Nanobody replacements against a Bacillus ImmA/IrrE family metallo-endopeptidase

The target is an ImmA/IrrE family metallo-endopeptidase from Bacillus.

Target sequence: MYTDKRIKHIAQHVINHHQSNDPQVLSQQLDIIILPSNLGSKINGFLQYHEGANKYLIHLNNNLEFHDQQATIAHELGHYFLHKEFNTFKIKKTSIVLESKLESQANTFAAELLLPDSLLKGTDLCMRNTLSAETIAARYNVPIALAEIKYKQNKTLSIYNRRENFLKNHVVII

Starting nanobody, numbered sequentially along the chain: QVQLQESGGGLVQAGGSLRLSCAASGNTNAYGQIGWYRQAPGKEREFVAAISAKGTTFYADSVKGRFTISRDNAKNTVYLQMNSLKPEDTAVYYCASNIRPYWGQGTQVTVSS

Predicted starting complex, target first:
Amino acid sequence: MYTDKRIKHIAQHVINHHQSNDPQVLSQQLDIIILPSNLGSKINGFLQYHEGANKYLIHLNNNLEFHDQQATIAHELGHYFLHKEFNTFKIKKTSIVLESKLESQANTFAAELLLPDSLLKGTDLCMRNTLSAETIAARYNVPIALAEIKYKQNKTLSIYNRRENFLKNHVVII
Amino acid sequence: QVQLQESGGGLVQAGGSLRLSCAASGNTNAYGQIGWYRQAPGKEREFVAAISAKGTTFYADSVKGRFTISRDNAKNTVYLQMNSLKPEDTAVYYCASNIRPYWGQGTQVTVSS
């Protein structure tokens, strides 16, 4: 299991190594086959390891709009980079709590991939207090859930920075 | 921008062979994934085979061992070699890129018993 800080580091390394944060470009460079199909109304996609071909496949719901498809590929790449050992566990009993944690980590990876700090820092530094998750989602064409991850992350950092400045100004720290 | 043109369909007896072609035009490149799909009357379009930019192939179980997908990047063309054809393979065949698919016009394949 990975911390949010570790997940951000992994995503940054992936972007730097592949020179792209585009989920389609990454899938091509990793030789991951994307299979669009009708997955109904409740499933956006899933990652499969095909043992016979020794390859990973991303099943992608063809009912999604483009930006949801891109976010879904990014999410499944999160499972690819973070959870390969758990994919072999899918056939075995998996707890609801473990599954929820794995999905949360994949969403964090997708958020870090699609909304890297360098992207947000360049436009958010002057407008940090006025940005909302809805503004981030609209501006960068990502689902609101991923924008919320980055918004909460930036809001928490802003609070921490103000607290540190207050302590430095009023108390001699040991 | 990518445009896709299917060709090579026709009428063939069960056990016969056909080779479908998917010619891409515009500024297509070798690193795009191309797939073949088919749609029988009254059914949804279904996946048949895909080939990655690196040449990795994947097949639906119903066609594995009988169909072979390949690409010729010099001609910007993807091929589907269909052997041991069965009446169940009768459909309109389409080629497309996988994300935001650019569907071709389709080519009819009819396998008589």

All structures and outcomes here come from a structure prediction model rather than measurement, and real binding may differ.

Design 1 applies p.Ser52Gln + p.Phe58Leu + p.Ile99Leu, and predicted affinity falls. In CDR2, Gln52 trades serine's hydrogen bond with target Asp31 for one to the Ile32 backbone, while Leu58 keeps target Leu35 and Leu57 but exchanges His50 for Ile33. In CDR3, Leu99 shifts from target Phe66 to Ile73. Any of these shifts could be responsible, and the starting nanobody remains the incumbent.

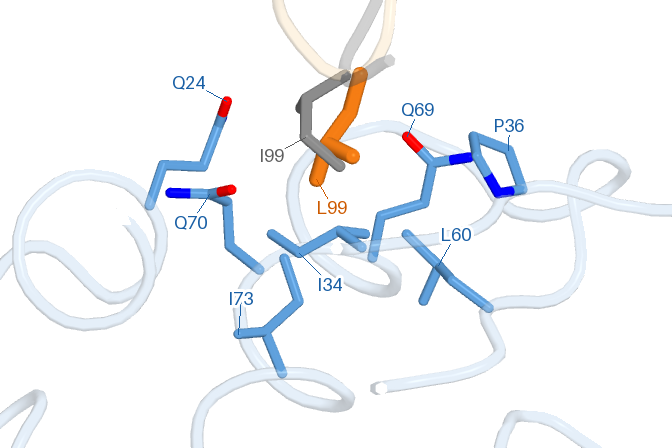
The p.Ile99Leu replacement near target Gln24, Ile34 and Ile73, with the old side chain gray, the new one orange and target residues blue. Dashes in these pictures mark polar contacts in a single prediction; the text counts only contacts that most of the models share.

Design 2, p.Ser52Gly + p.Thr56Ser + p.Arg100Gln, leaves predicted affinity about level and is not kept. Both CDR2 positions lose their hydrogen bonds to target Asp31, but Ser56 forms one with target Lys55, which may compensate. In CDR3, Gln100 rests on target Phe66 as arginine did.

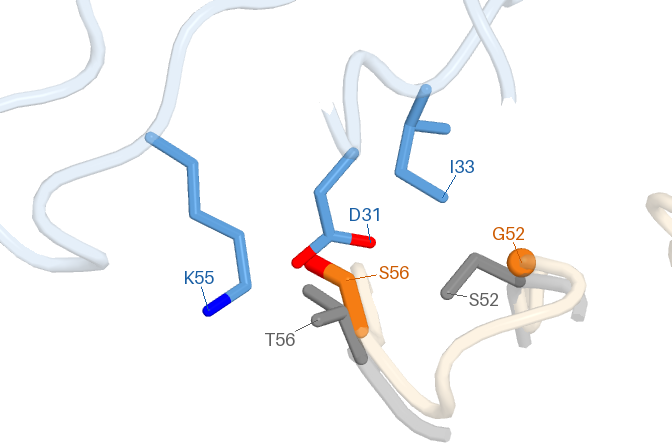
The p.Thr56Ser + p.Ser52Gly replacements beside target Asp31, Ile33 and Lys55.

With p.Tyr31Leu + p.Thr56Val, design 3 is predicted to be severely damaging. The model cannot place the nanobody reliably, so only the old contacts offer clues. Tyr31 in CDR1 merely grazed target Gln28, whereas Thr56 hydrogen-bonded to target Asp31. Valine has threonine's shape without its hydroxyl, a plausible cost, though the tyrosine might also support its own loop.

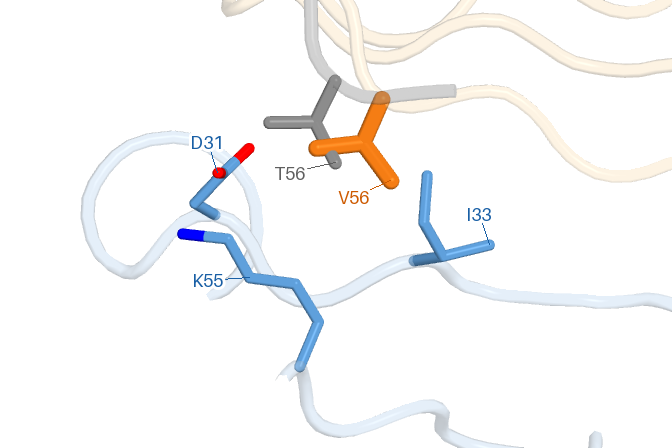
The p.Thr56Val replacement with target Asp31, Ile33 and Lys55.

Design 4 carries p.Thr56Ser + p.Phe58Ile, and predicted affinity rises. Ser56 keeps the hydrogen bond to target Asp31 and adds one to Lys55. Ile58 retains target His50 and Leu57 while exchanging Leu35 for Ile33. A small hydroxyl seems to suit the charged pair, and a branched hydrocarbon the largely nonpolar strands, although their contributions cannot be separated. This design becomes the incumbent.

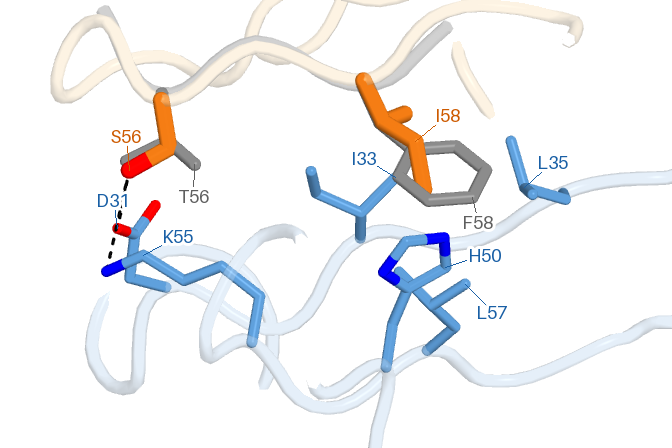
The p.Phe58Ile + p.Thr56Ser replacements among target Asp31, Ile33, Leu35, His50, Lys55 and Leu57.

For design 5, p.Ser52Leu + p.Asn98Asp, predicted affinity drops steeply. Leu52 lies against target Asp31 and Ile33 but cannot supply serine's hydrogen bond, and the binder's Lys54 and Ser56 lose some packing. Asp98 in CDR3 stays on target Ile34 and gains a hydrogen bond to Gln24. A greasy side chain covering the Asp31 carboxylate is thus the likelier problem.

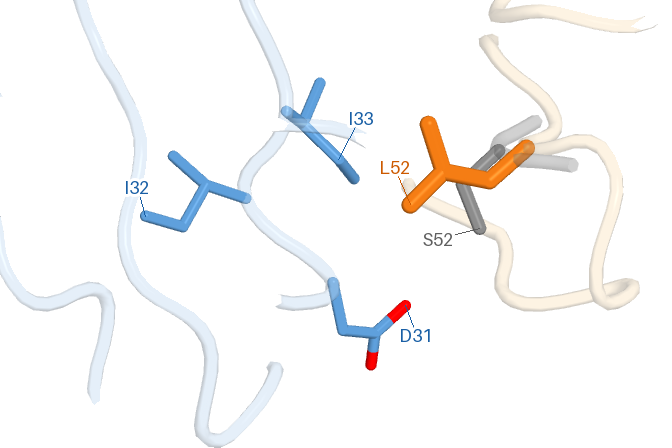
The p.Ser52Leu replacement next to target Asp31, Ile32 and Ile33.

Design 6 combines p.Gly32Tyr + p.Lys54Glu + p.Asn98Ile and is predicted to be highly damaging. No dependable binding arrangement emerges. Lys54 in CDR2 had hydrogen-bonded to the target's Gln29 backbone and leaned on Asp31, which could repel a glutamate. The replacements also put a bulky ring at CDR1 Gly32, previously just brushing target Gln28, and remove the amide at position 98 beside target Ile34.

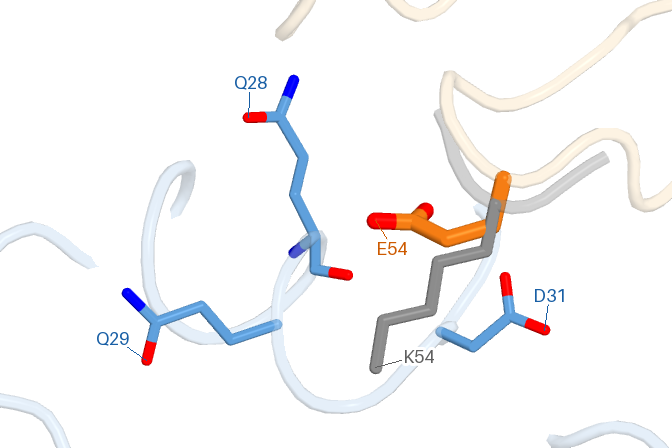
The p.Lys54Glu replacement facing target Gln28, Gln29 and Asp31.

Predicted affinity for design 7, p.Ala50Val + p.Ser56Ile + p.Ile58Phe, falls. Val50 in CDR2 firms up a marginal contact with target Ile33, and Phe58 resumes its original contacts. Ile56 cannot hydrogen-bond to target Asp31 or Lys55, and the binder's Ser52 also loses its bond to Asp31. A new salt bridge from binder Lys54 to that aspartate apparently does not make up the difference.

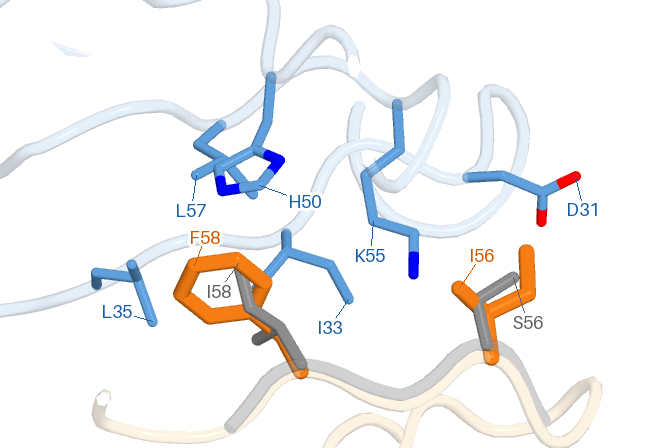
The p.Ile58Phe + p.Ser56Ile replacements with target Asp31, Leu35, His50, Lys55 and Leu57.

Design 8 introduces p.Gln33Asn + p.Ser52Gly + p.Arg100Ser, and predicted affinity falls sharply. Asn33 in CDR1 preserves glutamine's hydrogen bond to the target's Ile34 backbone. Gly52 gives up the bond to target Asp31, and Ser100 makes no lasting contact where the incumbent's arginine touched target Gln69. With new hydrogen bonds appearing elsewhere, the contacts only partly explain so large a decline.

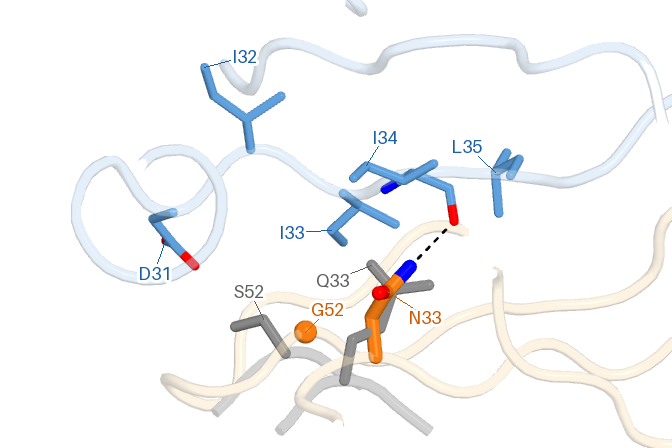
The p.Gln33Asn + p.Ser52Gly replacements along target Asp31 to Leu35.

The replacements in design 9, p.Gln33Ser + p.Ala50Asn + p.Ser56Glu, are predicted to be very damaging. The nanobody's placement becomes uncertain, so explanations are tentative. Ser33 may be too short to reach the target's Ile34 backbone, Asn50 brings polarity toward target Ile33 and Leu35, and Glu56 puts an acid where serine bonded to target Asp31.

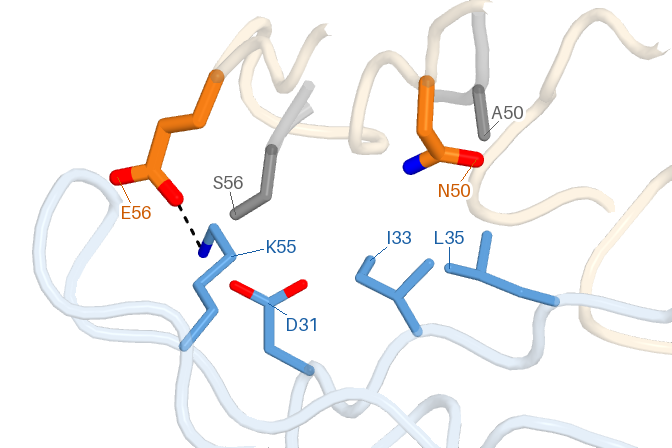
The p.Ser56Glu + p.Ala50Asn replacements near target Asp31, Ile33, Leu35 and Lys55.

In design 10, p.Ser52Gly + p.Lys54Leu + p.Arg100Asn, predicted affinity falls a long way. Leu54 only skims the target and loses lysine's hydrogen bond to the Gln29 backbone, Gly52 cannot bond to target Asp31, and Asn100 leaves target Gln69. Since Gly52 was tolerated in design 2, the accompanying losses probably matter.

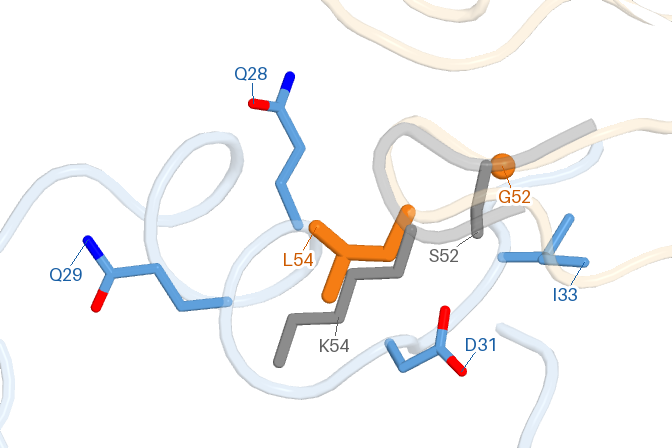
The p.Lys54Leu + p.Ser52Gly replacements by target Gln28, Gln29, Asp31 and Ile33.

Design 11 makes p.Ile58Ala + p.Asn98Lys + p.Arg100Ser, with a large fall in predicted affinity. Ala58 still touches target Ile33 but no longer reaches His50 or Leu57. Lys98 loses asparagine's contact with target Ile34, and Ser100 sits at target Phe66 instead of Gln69. Thinner packing against the target's strands is a reasonable explanation.

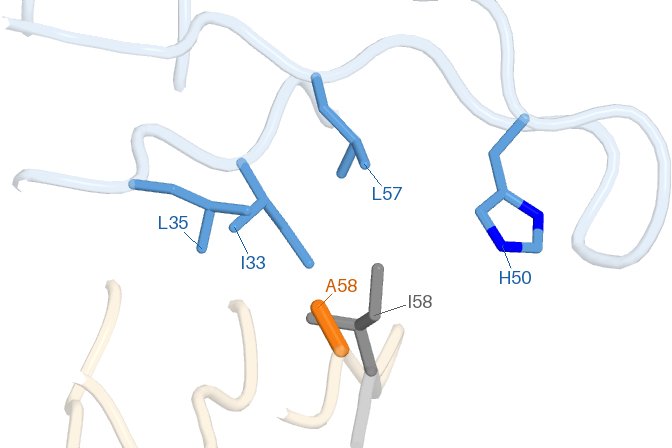
The p.Ile58Ala replacement opposite target Ile33, Leu35, His50 and Leu57.

Design 12, p.Asn98Glu + p.Ile99Leu + p.Pro101Arg, is predicted to be advantageous. Within CDR3, Glu98 keeps target Ile34 and adds a hydrogen bond to Gln24, while Leu99 matches isoleucine's contacts with target Gln24 and Phe66. Arg101 reaches Phe66, where proline had no stable contact, and the unchanged Arg100 now packs against target Pro36 and bonds to its backbone. Removing the rigid proline may let the loop settle more closely. All three replacements pass into the new incumbent.

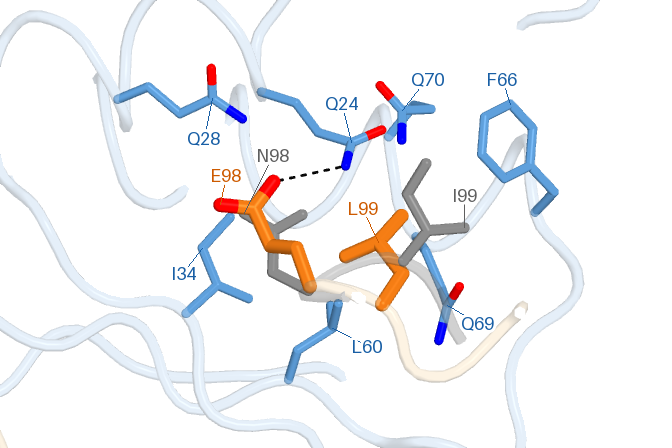
The p.Ile99Leu + p.Asn98Glu replacements near target Gln24, Ile34 and Phe66.

When design 13 applies p.Ile58Thr + p.Arg100Lys, predicted affinity falls. The smaller, more polar Thr58 exchanges target His50 for Leu35 and may suit this nonpolar patch less well. Lys100 stays on target Pro36 without arginine's backbone hydrogen bond, and the binder's Glu98 loses its bond to target Gln24.

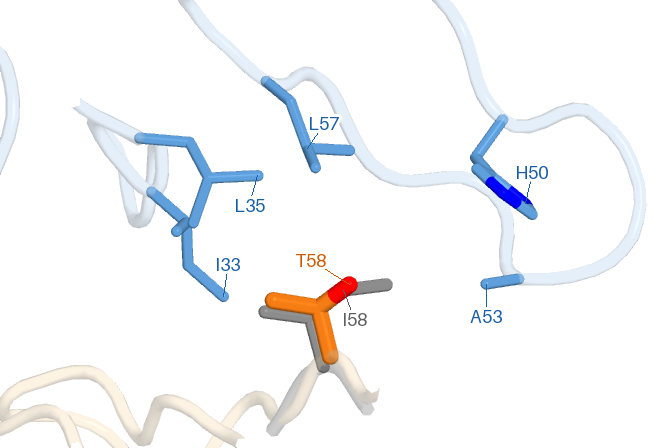
The p.Ile58Thr replacement against target Ile33, Leu35, His50 and Leu57.

Design 14 brings p.Glu98Asn + p.Leu99Ile + p.Arg100Gln, and predicted affinity rises, making it the incumbent. Asn98 keeps the hydrogen bond to target Gln24. Ile99 adds target Ile34 and Leu60 to leucine's contacts, perhaps filling this hydrophobic site better, and binder Ala53 now meets target Gln28. Gln100 rests on target Pro36 without arginine's backbone bond, so that bond appears dispensable.

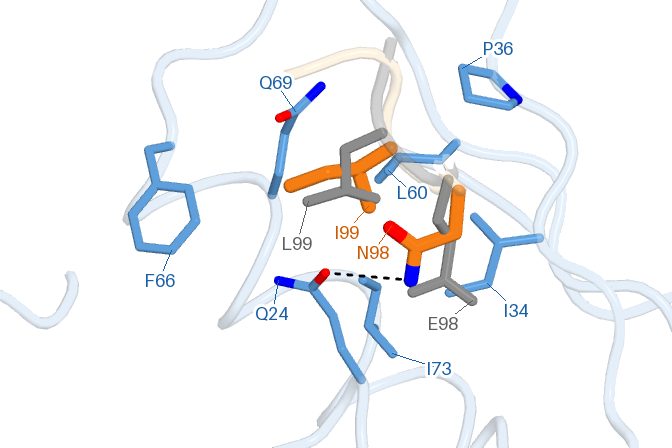
The p.Leu99Ile + p.Glu98Asn replacements among target Gln24, Ile34, Leu60 and Phe66.

Design 15, p.Ile99Ser + p.Gln100Met, is predicted to be strongly damaging. Met100 keeps the contact with target Pro36, but Ser99 gives up isoleucine's packing on target Gln24, Ile34, Leu60 and Phe66 for only glancing contacts. Binder Ala53 also leaves target Gln28. The vacated hydrophobic site is the likely cause.

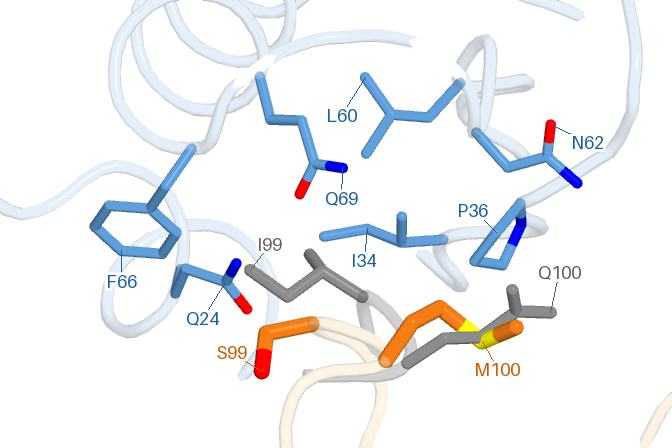
The p.Ile99Ser + p.Gln100Met replacements with target Gln24, Ile34, Pro36, Leu60 and Phe66.

Design 14 is the best overall, with a confidently modelled interface and predicted affinity far above the start. Its net replacements are p.Thr56Ser + p.Phe58Ile + p.Arg100Gln + p.Pro101Arg.

Final sequence: QVQLQESGGGLVQAGGSLRLSCAASGNTNAYGQIGWYRQAPGKEREFVAAISAKGSTIYADSVKGRFTISRDNAKNTVYLQMNSLKPEDTAVYYCASNIQRYWGQGTQVTVSS

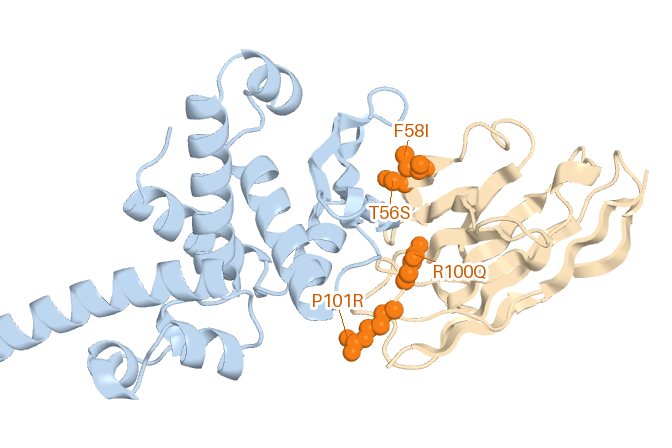
The final complex, with the target pale blue, the binder pale orange and side chains that differ from the start as orange spheres.

The predictions favor a binder with two hydrophobic anchors: Ile58 against target Ile33, His50 and Leu57, and Ile99 against target Gln24, Ile34, Leu60 and Phe66. Between them, binder Phe47 covers target Leu35 and Gln33 bonds to the target's Ile34 backbone. Around target Asp31 they favor small hydroxyls at binder positions 52 and 56 and lysine at 54. The rest of CDR3 does best with Asn98 bonding to target Gln24, Gln100 on Pro36 and Arg101 on Phe66. Because replacements always come in groups, individual preferences remain inferences, but the predictions argue against shrinking either anchor, placing hydrophobic or acidic side chains beside target Asp31, and shortening position 100 to serine or asparagine.